The target is a HypC/HybG/HupF family hydrogenase formation chaperone from Desulfurococcales.

Target sequence: MCLGYPAEIVEVYKSGTGLKLAKVRMGGLLKEVILGVEDAKVGDYVIVHAGVAISKIEEDELKDILELYEEIERELASK

Starting binder sequence: SKADKLLNVMREGENFFFRSFDQFMANVRAVEAAGAAEVAAGGDPGAVKARSDRRSRRLLKNHVKKHKKAHRKMLRQLRAILKMPHQ

A model of the two together, with the target as the first chain:
């Protein structure tokens, strides 16, 4: 999938490199990402690109992004 | 076509994001390698780690800033294409 993925933060912790990591729920799967959002906490939604959480999003923006994804999929499936 | 335009924007975005991430990780690994070399040469491990961590956090901040701009641009392009009439 080549779009940024919305994900929910389930756990936040530090790595040995001084960077924060997060376990996120993404499409029903748990993944570890580098946390690029300074004020994110468990329960927050984020956008993930290539293993990095790059921004925090609110629930209404989450719905807008998911609707956008669905619209793109419908367009790609039509002729 | 609309589908072709969507796929082009998505492909260009994917290429940028993956290449940018690879460079970001290479830069972080270089910071860690330089820190390890400083400690091996007699540098204070605590001070070296503090500097390396600050550099890595700065790299992440810059990486995130670049990706947020690219993400917003990509979403604008996709939304604009979706509003076009079918061809």
């Amino acid at each position: 999938m080549c779009l940024g993925y919305p994900a929910e933060i389930v756990e936040v912790y530090k790595s040995g490199t001084g960077l924060k990591l997060a376990k996120v729920r993404m499409g029903g799967l748990l993944k570890e990402v580098i946390l690029g959002v300074e004020d994110a906490k468990v329960g927050d939604y984020v956008i993930v690109h290539a293993g990095v959480a790059i921004s925090k999003i609110e629930e209404d923006e989450l719905k807008d992004i998911l609707e956008l994804y669905e619209e793109i999929e419908r367009e790609l499936a039509s002729k | 076509s609309k589908a072709d335009k969507l796929l082009n924007v998505m492909r260009e975005g994917e290429n940028f994001f993956f290449r940018s991430f690879d460079q970001f990780m290479a830069n972080v690994r270089a910071v860690e390698a330089a820190g390890a070399a400083e400690v091996a040469a007699g540098g204070d491990p605590g001070a070296v780690k503090a500097r390396s961590d600050r550099r890595s956090r700065r790299l992440l901040k810059n990486h995130v800033k670049k990706h947020k701009k690219a993400h917003r641009k990509m979403l604008r392009q996709l939304r604009a294409i979706l509003k076009m009439p079918h061809q």

All structures and outcomes here are computed predictions, and none has been tested by experiment.

The first design makes the change E32M in helix 1 of the binder and is predicted to leave binding about the same. Glutamate and methionine both rest against T17 in a target loop, so this contact does not appear to depend on a charge. The starting binder remains the running best.

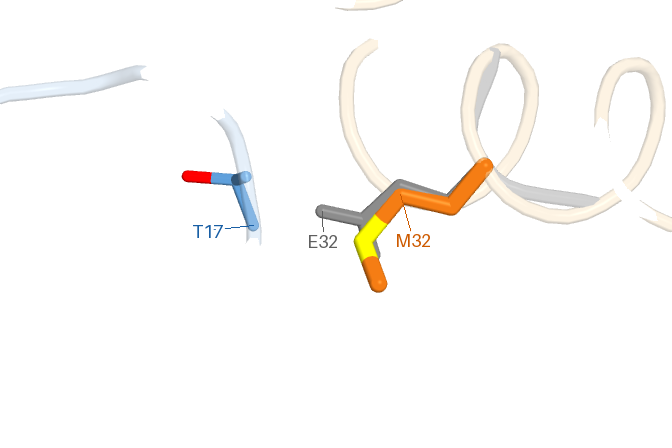
E32M beside target T17, with the old side chain in gray, the new one in orange and the target in blue. These views use one predicted model apiece and draw its polar contacts as dashes; the text follows the consensus of the predictions, so the two can differ.

D44S+S56N+R57Q+H71D is predicted to strengthen binding. In helix 2 of the binder, N56 keeps the serine's contact with target L19 and adds a hydrogen bond to the backbone of target T17. Q57 hydrogen-bonds to the backbone of target G18, which the arginine only grazed, and the unchanged binder D53 now bonds there too. Binder D71, like the histidine before it, hydrogen-bonds to target H49 and lies against target I54, while loop position 44 has no lasting contact in either form.

Amide side chains are good partners for exposed backbone, which may explain the gain, though no single change can be credited. This design becomes the running best, and all four changes carry forward.

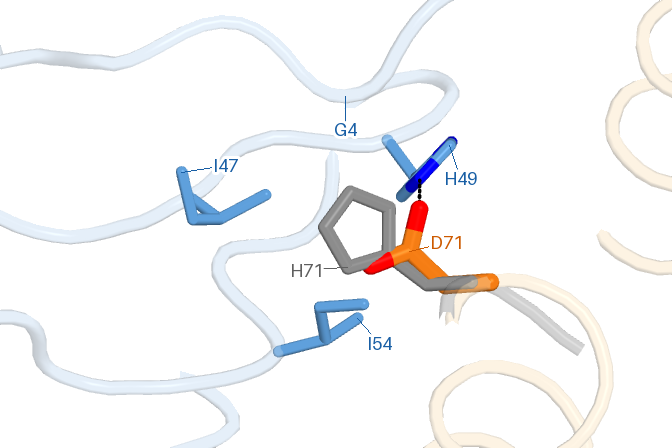
H71D with target G4, I47, H49 and I54.

With K68Q, predicted binding holds level. Lysine in binder helix 2 lies against I54 in a target strand, and glutamine keeps that contact while adding a hydrogen bond to the same residue's backbone. Binder D71 loses touch with target I54, which may offset the new bond. The change is not kept.

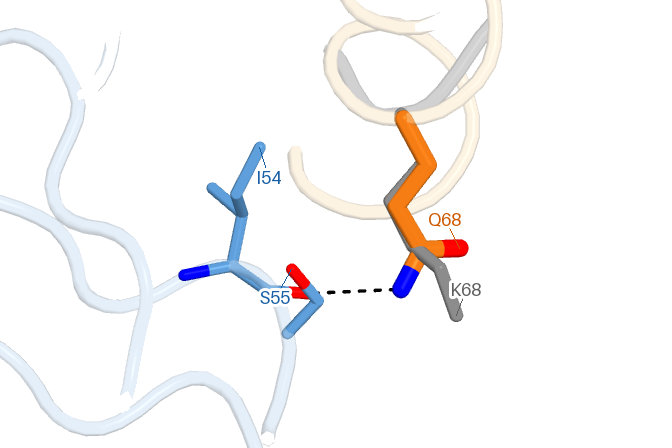
K68Q with target I54 and S55.

E14L+F24Y+L60M+D71H is predicted to weaken binding sharply. In binder helix 1, L14 keeps target C2 but loses target M1, and Y24 gives up the phenylalanine's contact with target I34. In helix 2, M60 retains only target G36, letting go of target L19 and I34. The restored H71 hydrogen-bonds to the backbone of target G4 instead of to target H49. Thinner hydrophobic cover over target I34 and the lost bond to H49 are both plausible causes, and the design cannot separate them.

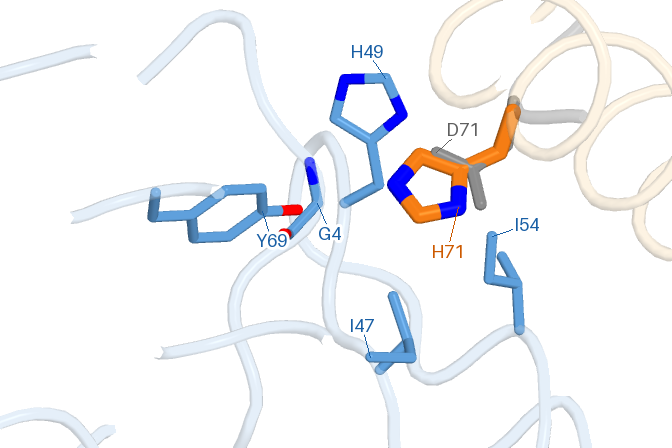
D71H with target G4, I47, H49, I54 and Y69.

On its own, L60I is predicted to weaken binding. Isoleucine touches the same target residues as leucine, L19, I34 and G36, and binder V28 even gains a contact with target L19, so the contacts do not explain the loss. Isoleucine branches closer to the backbone and is less favorable in a helix, and it may fit this hydrophobic patch less well. The running best keeps L60.

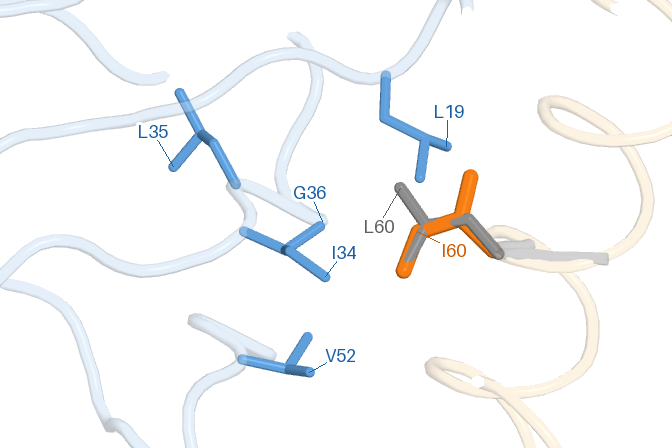
L60I with target L19, I34, L35, G36 and V52.

E32M, now made on the running best with its four changes, again has no clear effect on predicted binding. Methionine takes over the contact with target T17. Elsewhere, binder K49 loses its hydrogen bond to the backbone of target G16 and binder D71 slips off target I54, apparently at little cost.

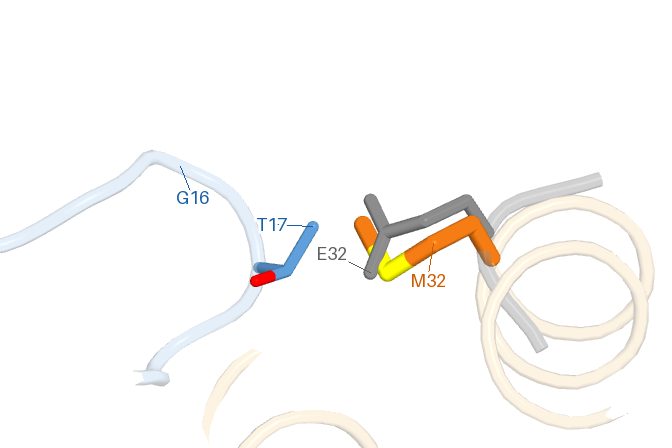
E32M with target G16 and T17.

Predicted binding is also steady with E32Q. The amide is close to glutamate in size and meets target T17 just as the acid does, which again suggests that the charge is dispensable.

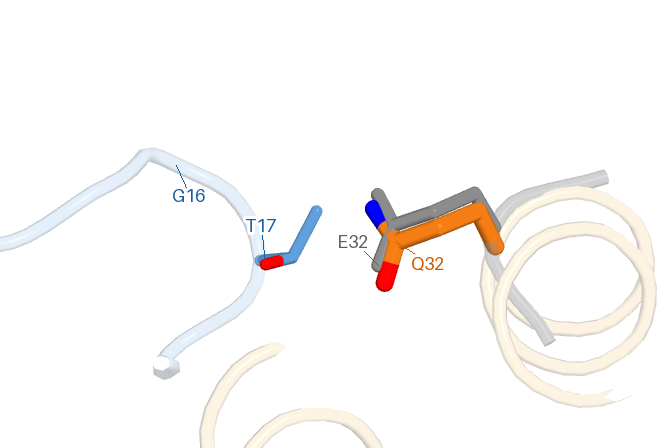
E32Q with target G16 and T17.

E14W+N56F+K68W+H86Y is predicted to weaken binding by a wide margin. Binder F56 leans on target T17 and L19 but cannot form the asparagine's backbone hydrogen bond. W14 loses target M1, W68 only skims target I54 and S55, and Y86, in the binder's tail, gives up a hydrogen bond to target E75. New salt bridges, from binder D4 to target K79 and from binder R72 to target E61, do not rescue the design. The large rings may fit poorly where polar side chains sat, but the blame cannot be assigned to any one of them.

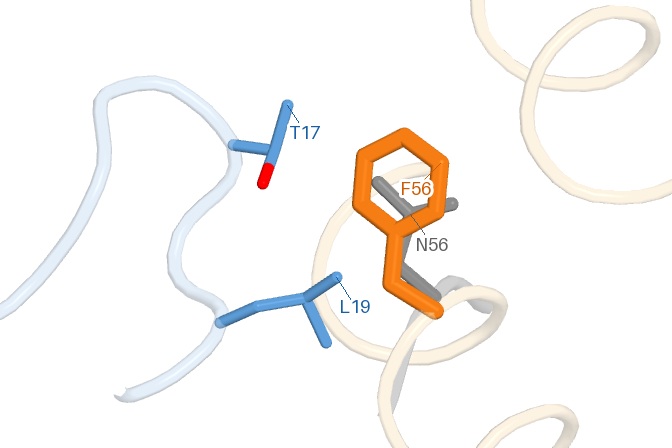
N56F with target T17 and L19.

E32L makes little difference to predicted binding. Leucine also sits against target T17, while binder K49 loses its bond to target G16 and binder A3 picks up target K79. Extra hydrophobicity at position 32 seems to buy nothing, and the glutamate stays.

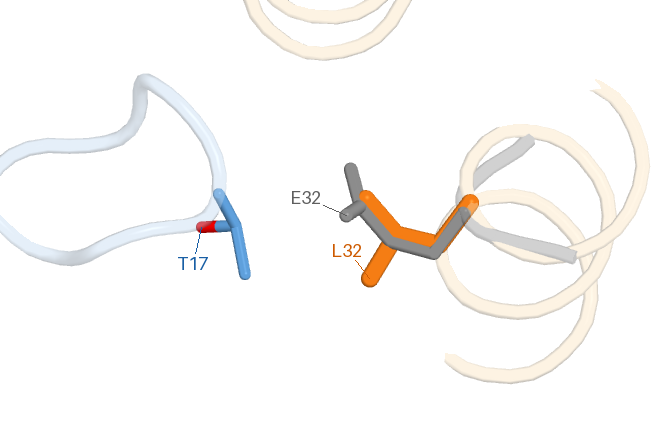
E32L with target T17.

L7M+E32T+K49S+N56V is predicted to weaken binding. Binder M7 preserves the contact with target L76, but the shorter T32 and S49 no longer reach target T17 and G16. V56 still touches target L19 but has no polar group for the backbone of T17, and binder D53 comes away from target G18. The binder's hold on this stretch of the target loosens broadly, which probably matters more than the K49 bond alone, since earlier designs lose that bond without penalty.

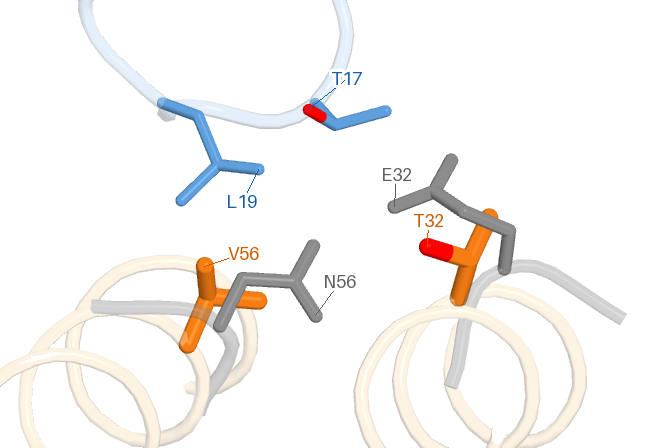
N56V and E32T with target T17 and L19.

For L6F+L7I+E32D+H67F, the prediction is essentially unchanged binding. On the target's helix, binder F6 adds I72 to the leucine's contacts with E75 and L76, and binder I7 stays on L76. Binder F67 adds target A50 to the histidine's contacts with target H49 and I54. Against that, the short D32 falls away from target T17, binder K2 leaves target E75 and binder H63 leaves target V52. Gains and losses may cancel, and none of the changes is kept.

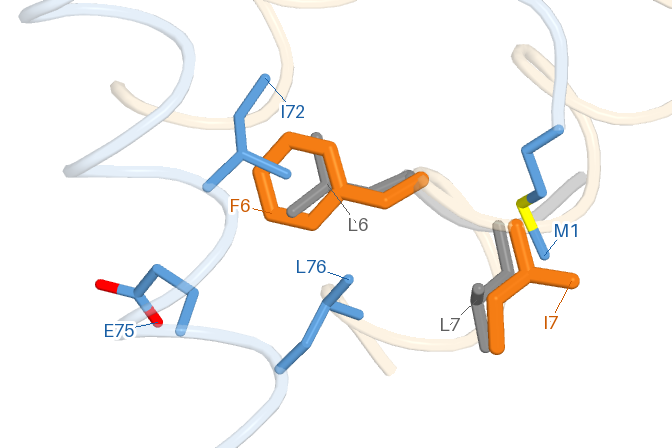
L6F and L7I with target M1, I72, E75 and L76.

M10F neither strengthens nor weakens predicted binding to a clear degree. In binder helix 1, methionine touches target M1 and L3, whereas phenylalanine touches target L3 and I72. Trading one hydrophobic neighbor for another looks like an even exchange.

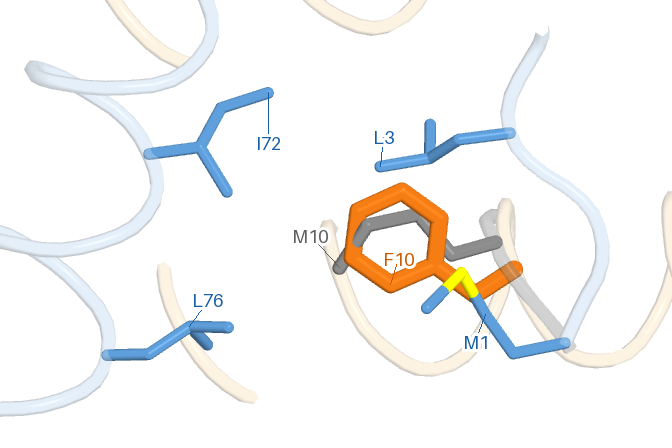
M10F with target M1, L3, I72 and L76.

L7V+V28I+Q57V+K68R leaves predicted binding about where it is. The binder's smaller V7 draws back from target L76, I28 only brushes the target T17 that valine rested on, and V57 cannot hydrogen-bond to target G18. Binder R68 keeps the contact with target I54 and adds a bond to its backbone. Either that bond compensates or the lost contacts are minor.

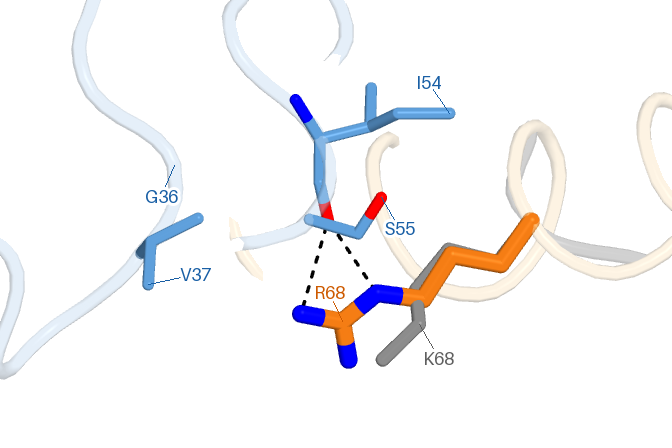
K68R with target G36, V37, I54 and S55.

K2N+F17Y+D53E+L82Y is predicted to weaken binding, although both tyrosines widen their contacts. Binder Y17 adds target C2 to target H49, and binder Y82 spreads from target E71 and I72 onto L68 and E75 as well. However, binder N2 all but leaves target E75, the longer E53 loses the hydrogen bond to target G18, and binder R79 loses target L68. The responsible change is unclear, but touching more of the target does not ensure a better prediction.

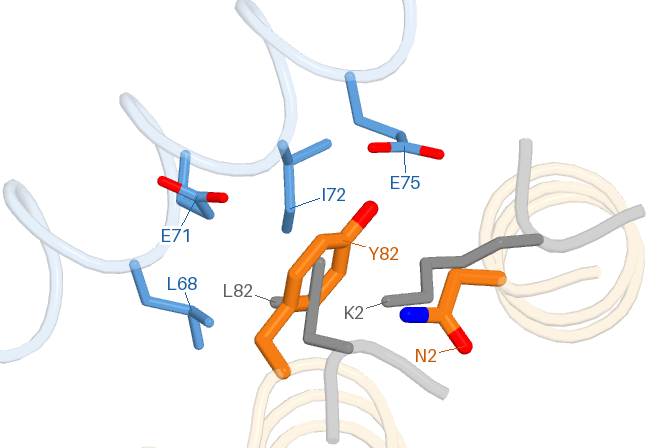
L82Y and K2N with target L68, E71, I72 and E75.

Q57K has no appreciable effect on predicted binding. Lysine makes only glancing contact with target G18 and L19, and the hydrogen bonds to the G18 backbone from binder positions 57 and 53 both disappear. This suggests that those bonds are not essential to the earlier gain.

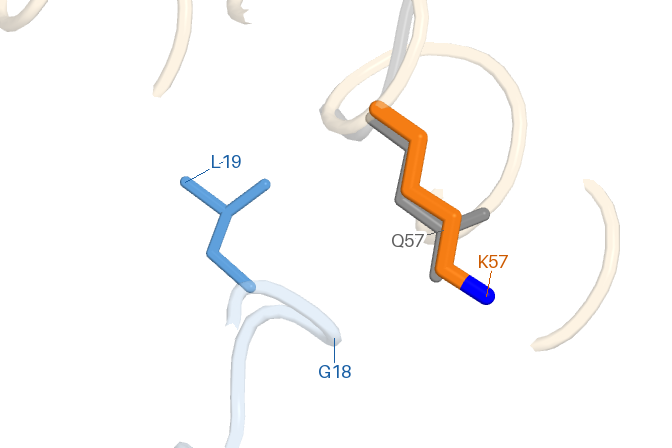
Q57K with target G18 and L19.

With A3E, binding is predicted to stay much the same. Near the start of binder helix 1, alanine hardly reaches the target, while glutamate lies against target L76. Binder K2 also forms a salt bridge with target E75. Such pairs at the edge of an interface compete with water, which may be why nothing is gained.

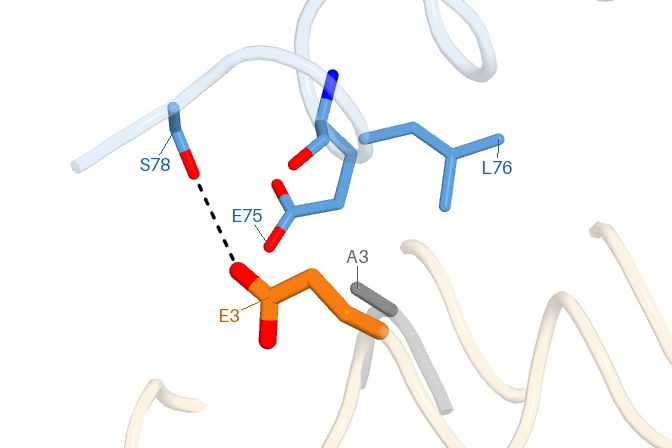
A3E with target E75, L76 and S78.

D53N is neutral for predicted binding. Asparagine in binder helix 2 keeps both the aspartate's contact with target G18 and its backbone hydrogen bond, so a neutral group of the same size appears to serve equally well.

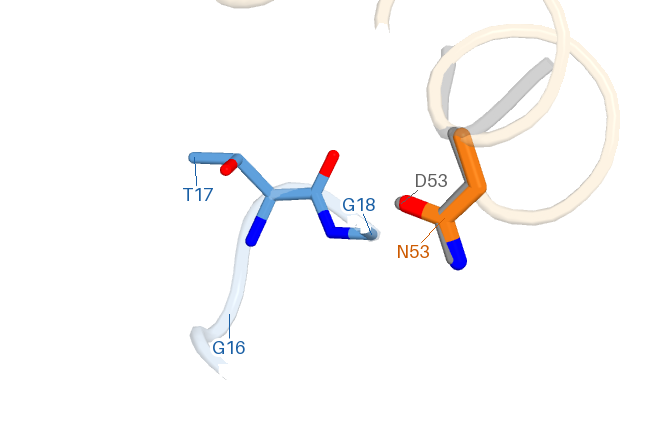
D53N with target G16, T17 and G18.

F18G+M74L+L75E+L82I produces no clear shift in predicted binding. Binder position 18 has no stable contact in either form, and binder position 75 stays at the fringe of target L68. Binder L74 keeps target L3, and binder I82 keeps target E71 and I72, so similar hydrophobic side chains seem interchangeable there. Salt bridges form from binder K2 and D4 to target E75 and K79, while binder M10 loses target L3 and binder D53 loses its hydrogen bond. The running best stands.

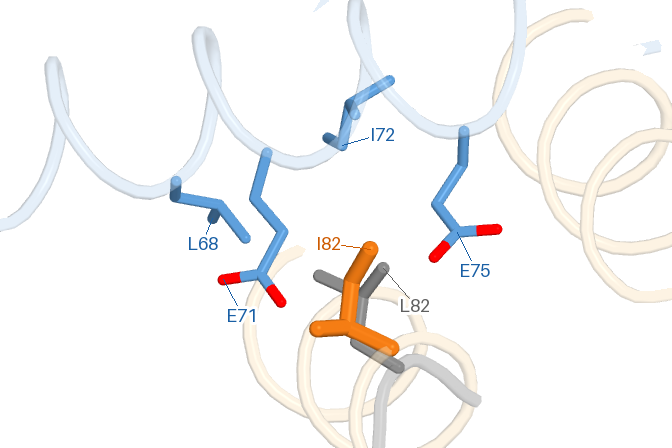
L82I with target L68, E71, I72 and E75.

H67S is predicted to strengthen binding. Histidine in binder helix 2 lies against target H49 and I54, whereas serine touches only I54, and the neighboring binder K68 gains target S55. The contacts alone do not account for the improvement. A smaller side chain may ease crowding beside target H49 and let the helix settle against the strand, which would be consistent with the bulky F67 design showing no gain. This design becomes the running best.

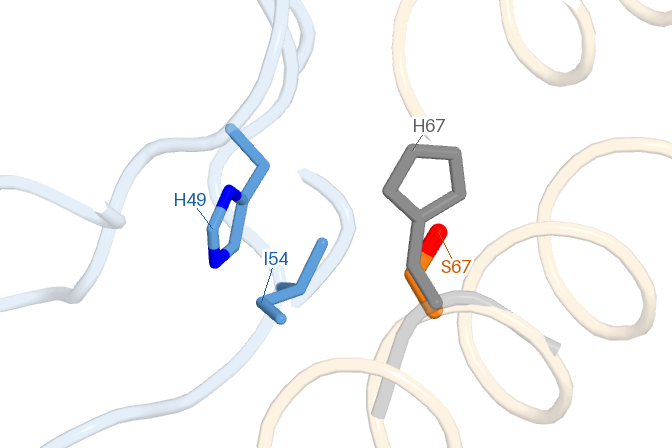
H67S with target H49 and I54.

The best design overall carries D44S+S56N+R57Q+H67S+H71D. It is predicted to bind more strongly than the starting binder, with a confidently modelled interface.

Final binder sequence: SKADKLLNVMREGENFFFRSFDQFMANVRAVEAAGAAEVAAGGSPGAVKARSDRRNQRLLKNHVKKSKKADRKMLRQLRAILKMPHQ

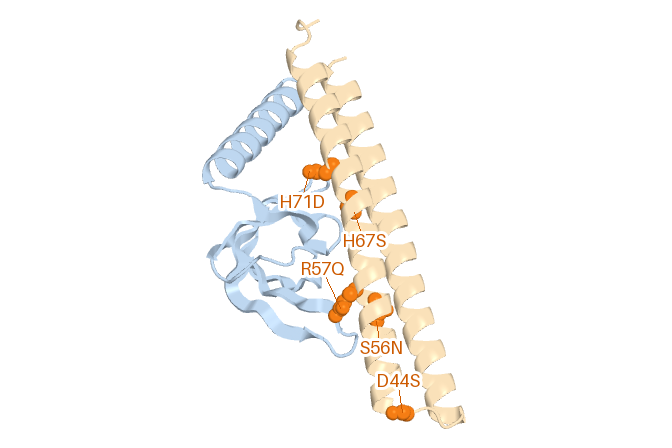
The final complex, with the target in pale blue, the binder in pale orange and the side chains that differ from the start as orange spheres.

The predictions favor a binder that covers the target's strands with hydrophobic side chains and meets nearby polar groups with compact ones. Binder L60 sits on target L19, I34 and G36, and leucine is preferred there even over isoleucine. Binder F21, F24 and V64 extend that cover over target A50, V52, I34 and I54. Near target H49 and I54, the favored pair is a small serine at binder position 67 and a hydrogen-bonding aspartate at 71. Asparagine at binder position 56 suits the backbone of target T17. Support for N56 and D71 comes only from designs with several changes.

Target L3, I72 and L76 are met by hydrophobic side chains at binder positions 6, 7, 10, 74, 78 and 82, where several similar replacements are tolerated without a predicted gain. Binder positions 3, 32 and 57 are permissive, and added salt bridges at the edge bring no clear benefit. The predictions argue against replacing L60, putting a hydrophobic residue at 56, stripping the polar contacts along target G16 to G18 all at once, and swapping several polar side chains for large aromatic rings.